# Reshaping a minibinder against a pentatricopeptide repeat protein

The binder covers a mostly helical surface on its target, where aromatic and aliphatic side chains lie beside a loop carrying acidic residues. That target is a pentatricopeptide repeat-containing protein from Cardamine amara subsp. amara, possibly just one domain of it.

Target sequence: MRESGLEPDSATFVSVLSAFAQTGAISLGSWVHQYIVCEGIDLNVKLGTALINLYSRCGDVGKAREVFDKMKETNVAAWTAMISAYGTHGYGKEASITF

Starting binder: SSLAELRERVEALVEEIEALLAASKSSKVRKRVRKEVKEEDVSDLSEEELEAMIEAYKAVLVVAAGTGDDYEKTVALLFRMARHRIRRLASQ

Here is the predicted structure of the unmutated complex.
């Protein structure tokens, strides 16, 4: 019987999303996101922040905001990622309303 | 795309992956990737199922380009995701 220690964990998802964000492979990142949704995996702060950064890089600030709104827990990193997404893409008004 | 075109794309991606594996410092990554590629029999897959496997192969190339070693768990995740999608497509 195969050891289940190779099962993906939150850190694995974050690593994959970070690699896709850095290389601009946004469609692959979206594929990871859909898998997370289908499997009912909770968006912890690190995973949610990685998704926000992914969507921010592709200019889909709306999708980044949807991720932020679905996170059960947020911290400074998550808020900073959303502020950066709004500021980078010319959504300064939305950023001031949100935060 | 036709099935023949997609199967040719799979062969090309496997060749690219093998070239990256030859340069890899990690035997665990080489073993994992070869196992995952060998374990999946693509001959019976539909066009949509082949596209899911192609996404996994492309993702391996991206991850391998971005790390030096120890991405075995990442590879396992990518193929798990592809098989998950294939199972969903088969149940439609």
């Amino acid at each position: 019987m195969r050891e289940s220690g190779l099962e993906p964990d939150s850190a694995t998802f974050v690593s994959v999303l970070s690699a896709f964000a850095q290389t601009g492979a946004i469609s692959l990142g979206s594929w990871v996101h859909q898998y997370i949704v289908c499997e009912g995996i909770d968006l912890n702060v690190k995973l949610g922040t990685a998704l926000i950064n992914l969507y921010s890089r592709c200019g889909d600030v709306g999708k980044a905001r949807e991720v932020f709104d679905k996170m059960k827990e947020t911290n400074v990193a998550a808020w900073t990622a959303m502020i950066s997404a709004y500021g980078t893409h010319g959504y300064g008004k939305e950023a001031s309303i949100t935060f | 795309s036709s099935l023949a075109e997609l199967r040719e794309r799979v062969e090309a991606l496997v060749e690219e992956i093998e070239a990256l594996l030859a340069a890899s410092k990690s035997s665990k990554v080489r073993k994992r990737v070869r196992k995952e590629v060998k374990e999946e029999d693509v001959s019976d897959l539909s066009e949509e199922e082949l596209e899911a496997m192609i996404e996994a192969y492309k993702a391996v190339l991206v991850v391998a380009a971005g790390t030096g070693d120890d991405y075995e768990k990442t590879v396992a995740l990518l193929f798990r995701m592809a098989r998950h999608r294939i199972r969903r497509l088969a149940s439609q």

The binder has 92 residues and meets the target mainly through helices 3 and 4. Each candidate carries substitutions made in the best design so far, called the parent, and is compared with it. All structures and binding changes here come from a computer model's assessment of the interface, not from measurements.

## Candidate 1: L78Y

The binder's Leu78, in helix 4, lightly brushes the target's Val16, Phe20 and Trp31. What happens when it becomes tyrosine?

Prediction: The candidate is expected to be a much weaker binder, and the parent stays. The model cannot place it reliably on the target. Tyrosine's rigid ring and polar hydroxyl probably fit poorly among these hydrophobic neighbors.

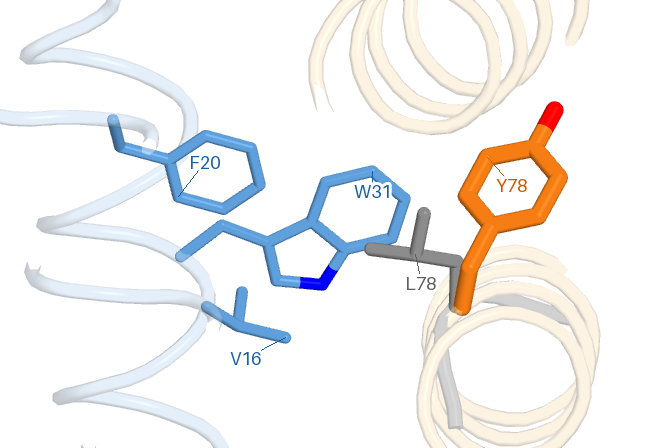
L78Y is shown near the target's Val16, Phe20 and Trp31, with the old side chain gray, the new one orange and target residues blue. Only one of the repeated predictions is pictured each time, with dashes for its possible hydrogen bonds; the discussion ignores those that don't recur across predictions.

## Candidate 2: A59L and K73N

In helix 3, the binder's Ala59 rests against the target's Phe20 and Leu28, while Lys73 in helix 4 grazes the target's Gly5, Leu6 and Thr12. How do leucine and asparagine fare together?

Prediction: Predicted affinity decreases sharply, so neither is kept. No dependable binding arrangement emerges. Leucine may crowd the interface, but this pair cannot separate the two effects.

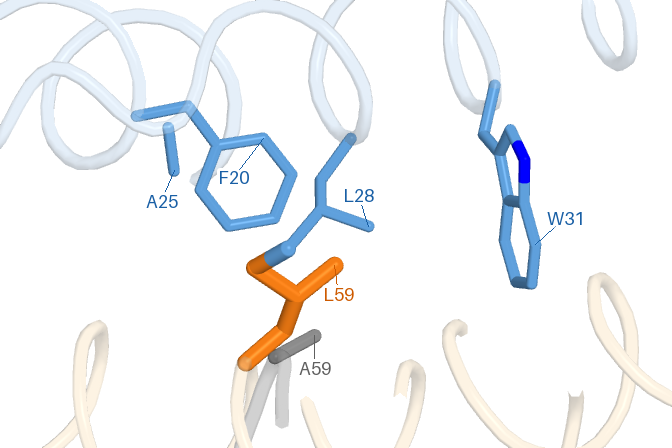
A59L is shown with the target's Phe20, Ala25, Leu28 and Trp31.

## Candidate 3: A56L

The binder's Ala56, in helix 3, makes slight contact with the target's Trp31. What does leucine do here?

Prediction: It comes out far behind in the prediction and is dropped. The modelled complex becomes uncertain, perhaps because there is little room for a branched side chain beside the tryptophan.

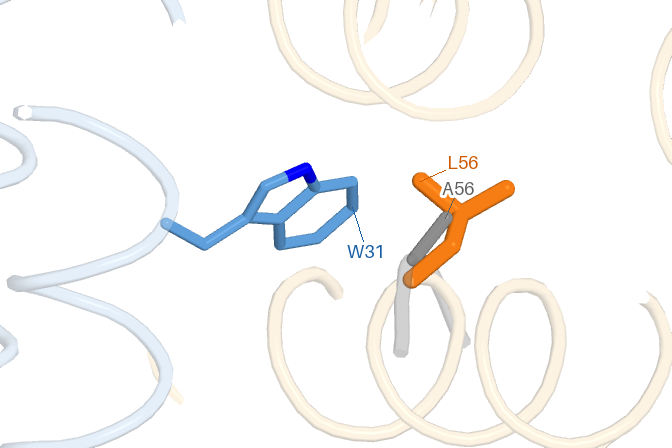
A56L is shown beside the target's Trp31.

## Candidate 4: E72D

The binder's Glu72, in helix 4, just reaches the target's Leu6. Does it matter if the acid is one carbon shorter?

Prediction: Predicted binding is reduced, and glutamate stays. Asp72 actually makes fuller contact with Leu6, so the contacts do not explain the loss. Aspartate's lower preference for helices might contribute.

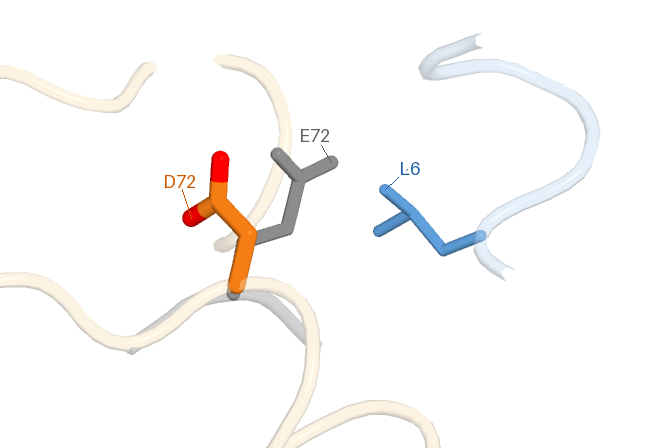
E72D is shown beside the target's Leu6.

## Candidate 5: V14A

The binder's Val14 lies in helix 1 and has no consistent contact with the target. What comes of trimming it to alanine?

Prediction: Predicted binding is essentially unchanged, and the parent is retained. Ala14 also stays clear of the target, which likely explains the indifference.

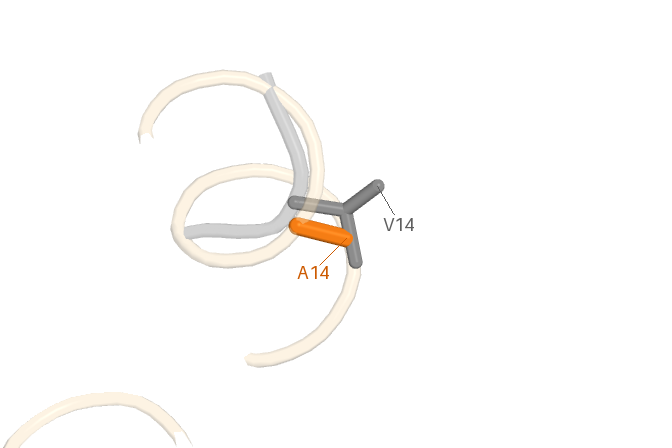
V14A is shown with no target residue close enough to draw.

## Candidate 6: A52G

The binder's Ala52, in helix 3, touches the target's Trp31 only lightly. What if glycine takes its place?

Prediction: The candidate is predicted to bind far worse and is set aside. Gly52 has no lasting target contact. The lost methyl may matter, and glycine's flexibility may also loosen a helix that presents several interface residues.

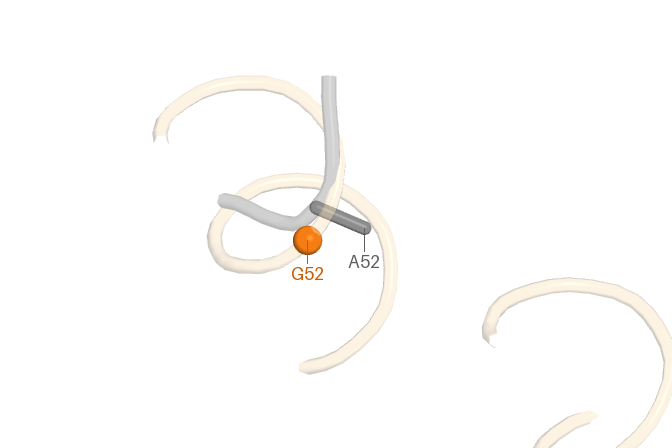
G52 from the A52G substitution is shown with no target residue close enough to draw.

## Candidate 7: L77V

From helix 4, the binder's Leu77 nestles against the target's Pro8, Thr12 and Phe13. How does valine compare?

Prediction: Predicted affinity decreases, so leucine stays. Val77 keeps Pro8 and Thr12 but loses Phe13, suggesting that leucine's reach matters. Salt bridges appear from the binder's Arg32 and Lys73 to the target's Glu3 and Asp9, respectively, but apparently do not compensate.

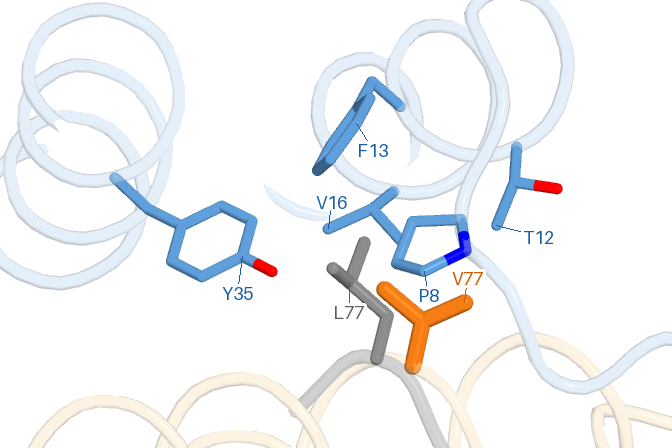
L77V is shown with the target's Pro8, Thr12, Phe13, Val16 and Tyr35.

## Candidate 8: T74D and R80L

In helix 4, the binder's Thr74 leans on the target's Val16. The binder's Arg80 forms a salt bridge with the target's Glu7, lies against Pro8 and hydrogen-bonds to Tyr35. What follows from aspartate at 74 and leucine at 80?

Prediction: The pair falls far behind in the prediction and is discarded. The model finds no convincing placement. Aspartate brings charge to a hydrophobic spot, and leucine cannot make arginine's polar bonds, so either or both could be responsible.

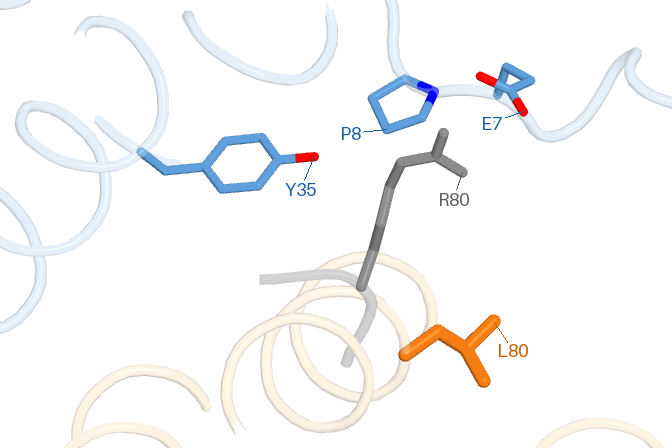
R80L, with the variant laid onto the earlier design's pose, is shown near the target's Glu7, Pro8 and Tyr35.

## Candidate 9: A59F

The binder's Ala59 sits against the target's Phe20 and Leu28. How does an aromatic ring fare there?

Prediction: Predicted binding is greatly reduced, and alanine remains. The binder's position on the target is left unresolved. Phenylalanine suits these neighbors chemically, so its size is the likelier problem.

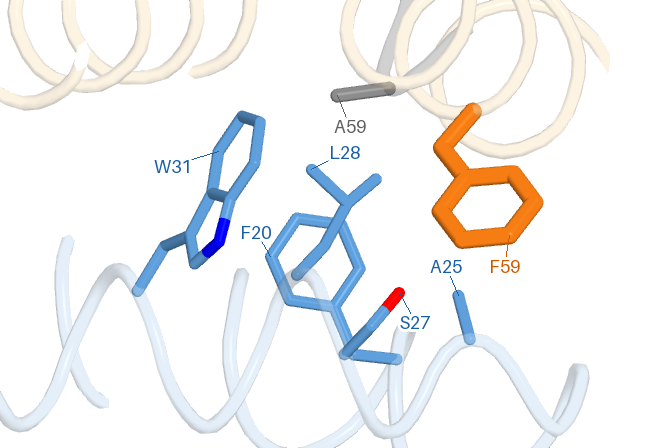
A59F is shown among the target's Phe20, Ala25, Ser27, Leu28 and Trp31.

## Candidate 10: V63I

The binder's Val63, in helix 3, contacts the target's Phe20. What is the effect of isoleucine's extra carbon?

Prediction: A weaker binder is expected, and the parent stands. Ile63 meets the same Phe20 and gains no new partner. The contacts offer no clear cause, though slight crowding is possible.

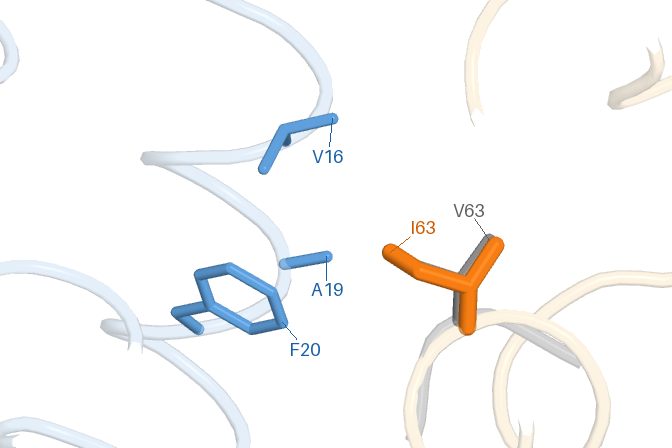
V63I is shown with the target's Val16, Ala19 and Phe20.

## Candidate 11: T74A

The binder's Thr74 lies against the target's Val16. What happens with alanine in its place?

Prediction: Predicted affinity increases, and this candidate becomes the parent. Ala74 only skims the target's Thr12 and Val16. Alanine favors helices and removes a hydroxyl from beside a hydrophobic side chain, either of which may outweigh the lighter contact.

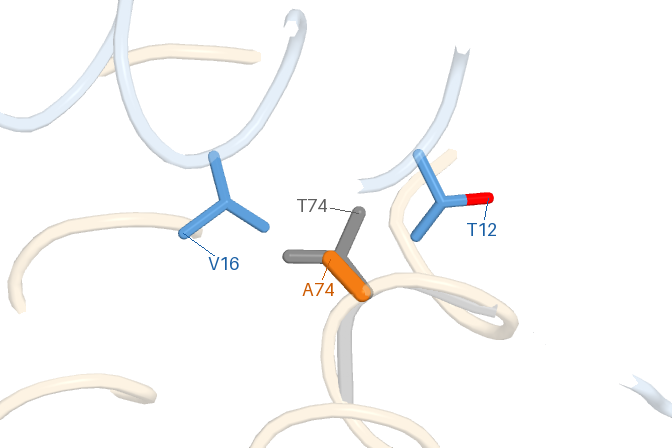
T74A is shown near the target's Thr12 and Val16.

## Candidate 12: E39N

The binder's Glu39, in helix 2, has no persistent partner on the target. Does neutral asparagine make a difference?

Prediction: Predicted affinity stays about level, and the substitution is not carried forward. Asn39 finds no regular partner either, so this charge seems to matter little.

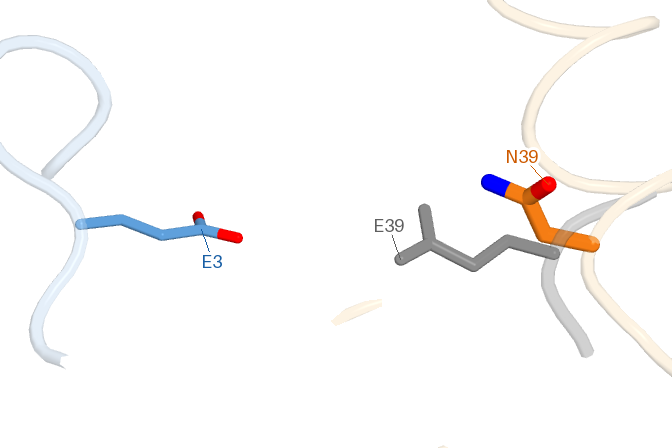
The binder's E39N is shown with the target's Glu3.

## Candidate 13: V62I and G66M

In helix 3, the binder's Val62 contacts the target's Phe20, Thr23, Ala25 and Leu28, while Gly66 makes no sustained contact. How do isoleucine at 62 and methionine at 66 perform?

Prediction: The candidate is predicted to bind better and becomes the parent. Ile62 now meets Ala19, Phe20 and Thr23, and Met66 lies across Ala19, Gln22 and Thr23. Together they plausibly extend the nonpolar contact along this target helix, and replacing glycine may steady the binder's own. Neither is tested alone, so the credit belongs to the pair.

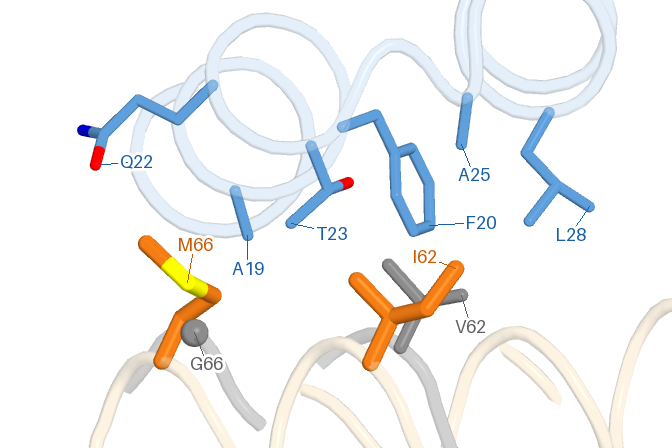
V62I and G66M are shown with the target's Ala19, Phe20, Gln22, Thr23, Ala25 and Leu28.

## Candidate 14: E55D

The binder's Glu55, in helix 3, lies along the target's Leu28 and Trp31. What does the shorter aspartate do?

Prediction: It comes out ahead in the prediction and is the new parent. Asp55 keeps both partners, while the binder's Ala59 loses touch with Leu28. A shorter side chain may sit more comfortably here, but the contacts do not account for the gain.

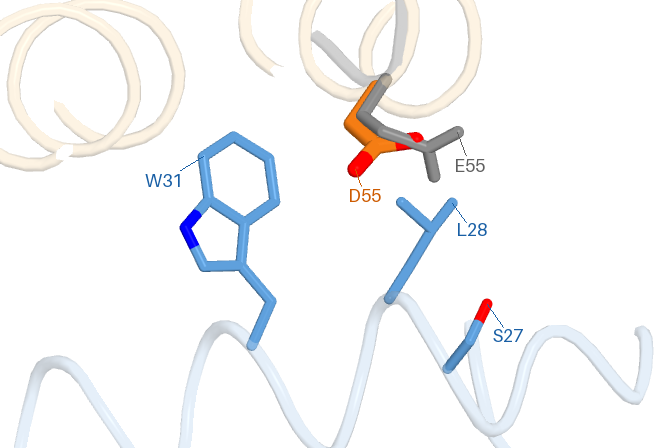
E55D is shown with the target's Ser27, Leu28 and Trp31.

## Candidate 15: A59L

In the current parent, the binder's Ala59 contacts only the target's Phe20. How does leucine fare in this setting, with no accompanying substitution?

Prediction: Predicted affinity drops steeply, and the parent is kept. The model settles on no trustworthy complex. Every larger residue tried at 59 gives this result, suggesting that the helices approach too closely for much more than a methyl group.

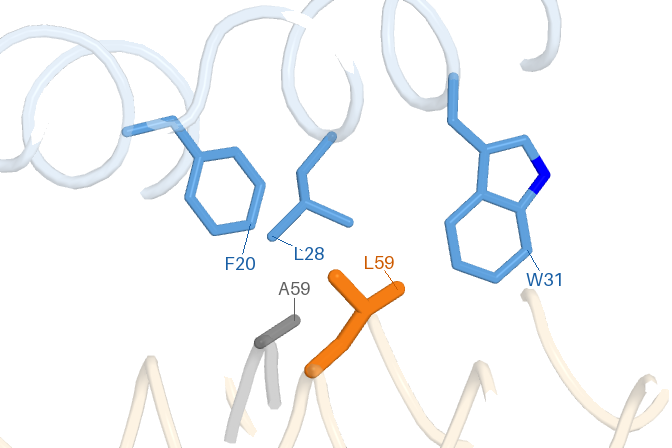
A59L is shown with the target's Phe20, Leu28 and Trp31.

## Candidate 16: K58E

The binder's Lys58 is in helix 3 but has no stable contact with the target. What does reversing its charge do?

Prediction: Predicted binding is about the same, so lysine stays. Glu58 does not engage the target either, which probably makes both charges acceptable.

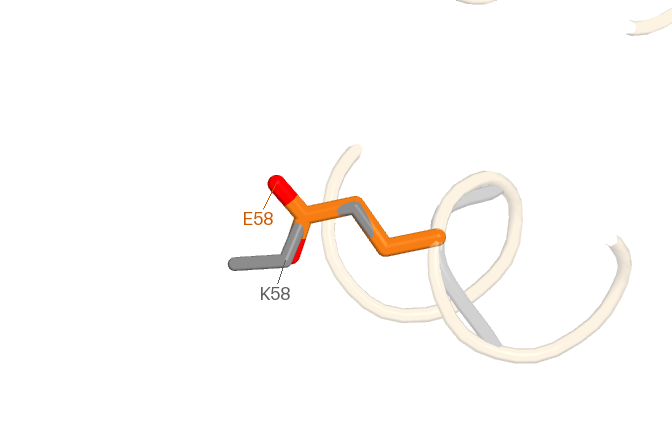
K58E is shown with no target residue close enough to draw.

## The resulting design

The best design overall is candidate 14, which carries E55D, V62I, G66M and T74A. It is predicted to bind far better than the starting binder, and its interface is modelled with confidence.

Final binder: SSLAELRERVEALVEEIEALLAASKSSKVRKRVRKEVKEEDVSDLSEEELEAMIDAYKAVLIVAAMTGDDYEKAVALLFRMARHRIRRLASQ

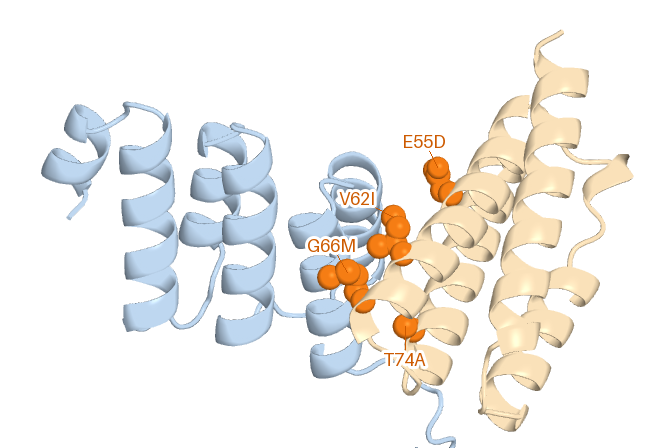
The final complex is shown with the target pale blue, the binder pale orange and the side chains that differ from the start as orange spheres.

## What this target wants from a binder

The predictions favor broad hydrophobic coverage from two helices. On the binder's helix 3, Ile62 and Met66, favored as a pair, cover the target's Ala19, Phe20, Gln22 and Thr23, while a short Asp55 sits against Leu28 and Trp31. On helix 4, position 77 favors leucine, long enough to reach the target's Phe13. The binder's Met81 covers the target's Trp31, Val32 and Tyr35, with Ala82 and Arg85 also against Trp31, though these three go untested.

Polar bonds border this core. The binder's Lys73 and Arg80 pair with the target's Asp9 and Glu7, and its His84 hydrogen-bonds to the target's Glu39. None of these binder residues is changed alone, so their individual worth is uncertain.

Elsewhere on the binder, the predictions favor alanine at 52, 56, 59 and 74, valine at 63, leucine at 78 and glutamate at 72. They disfavor added bulk at 56, 59, 63 and 78, where the binder approaches the target's Phe20 and Trp31, as well as glycine at 52. The substitutions tried at 14, 39 and 58, which lack regular target contacts, leave predicted binding about where it is.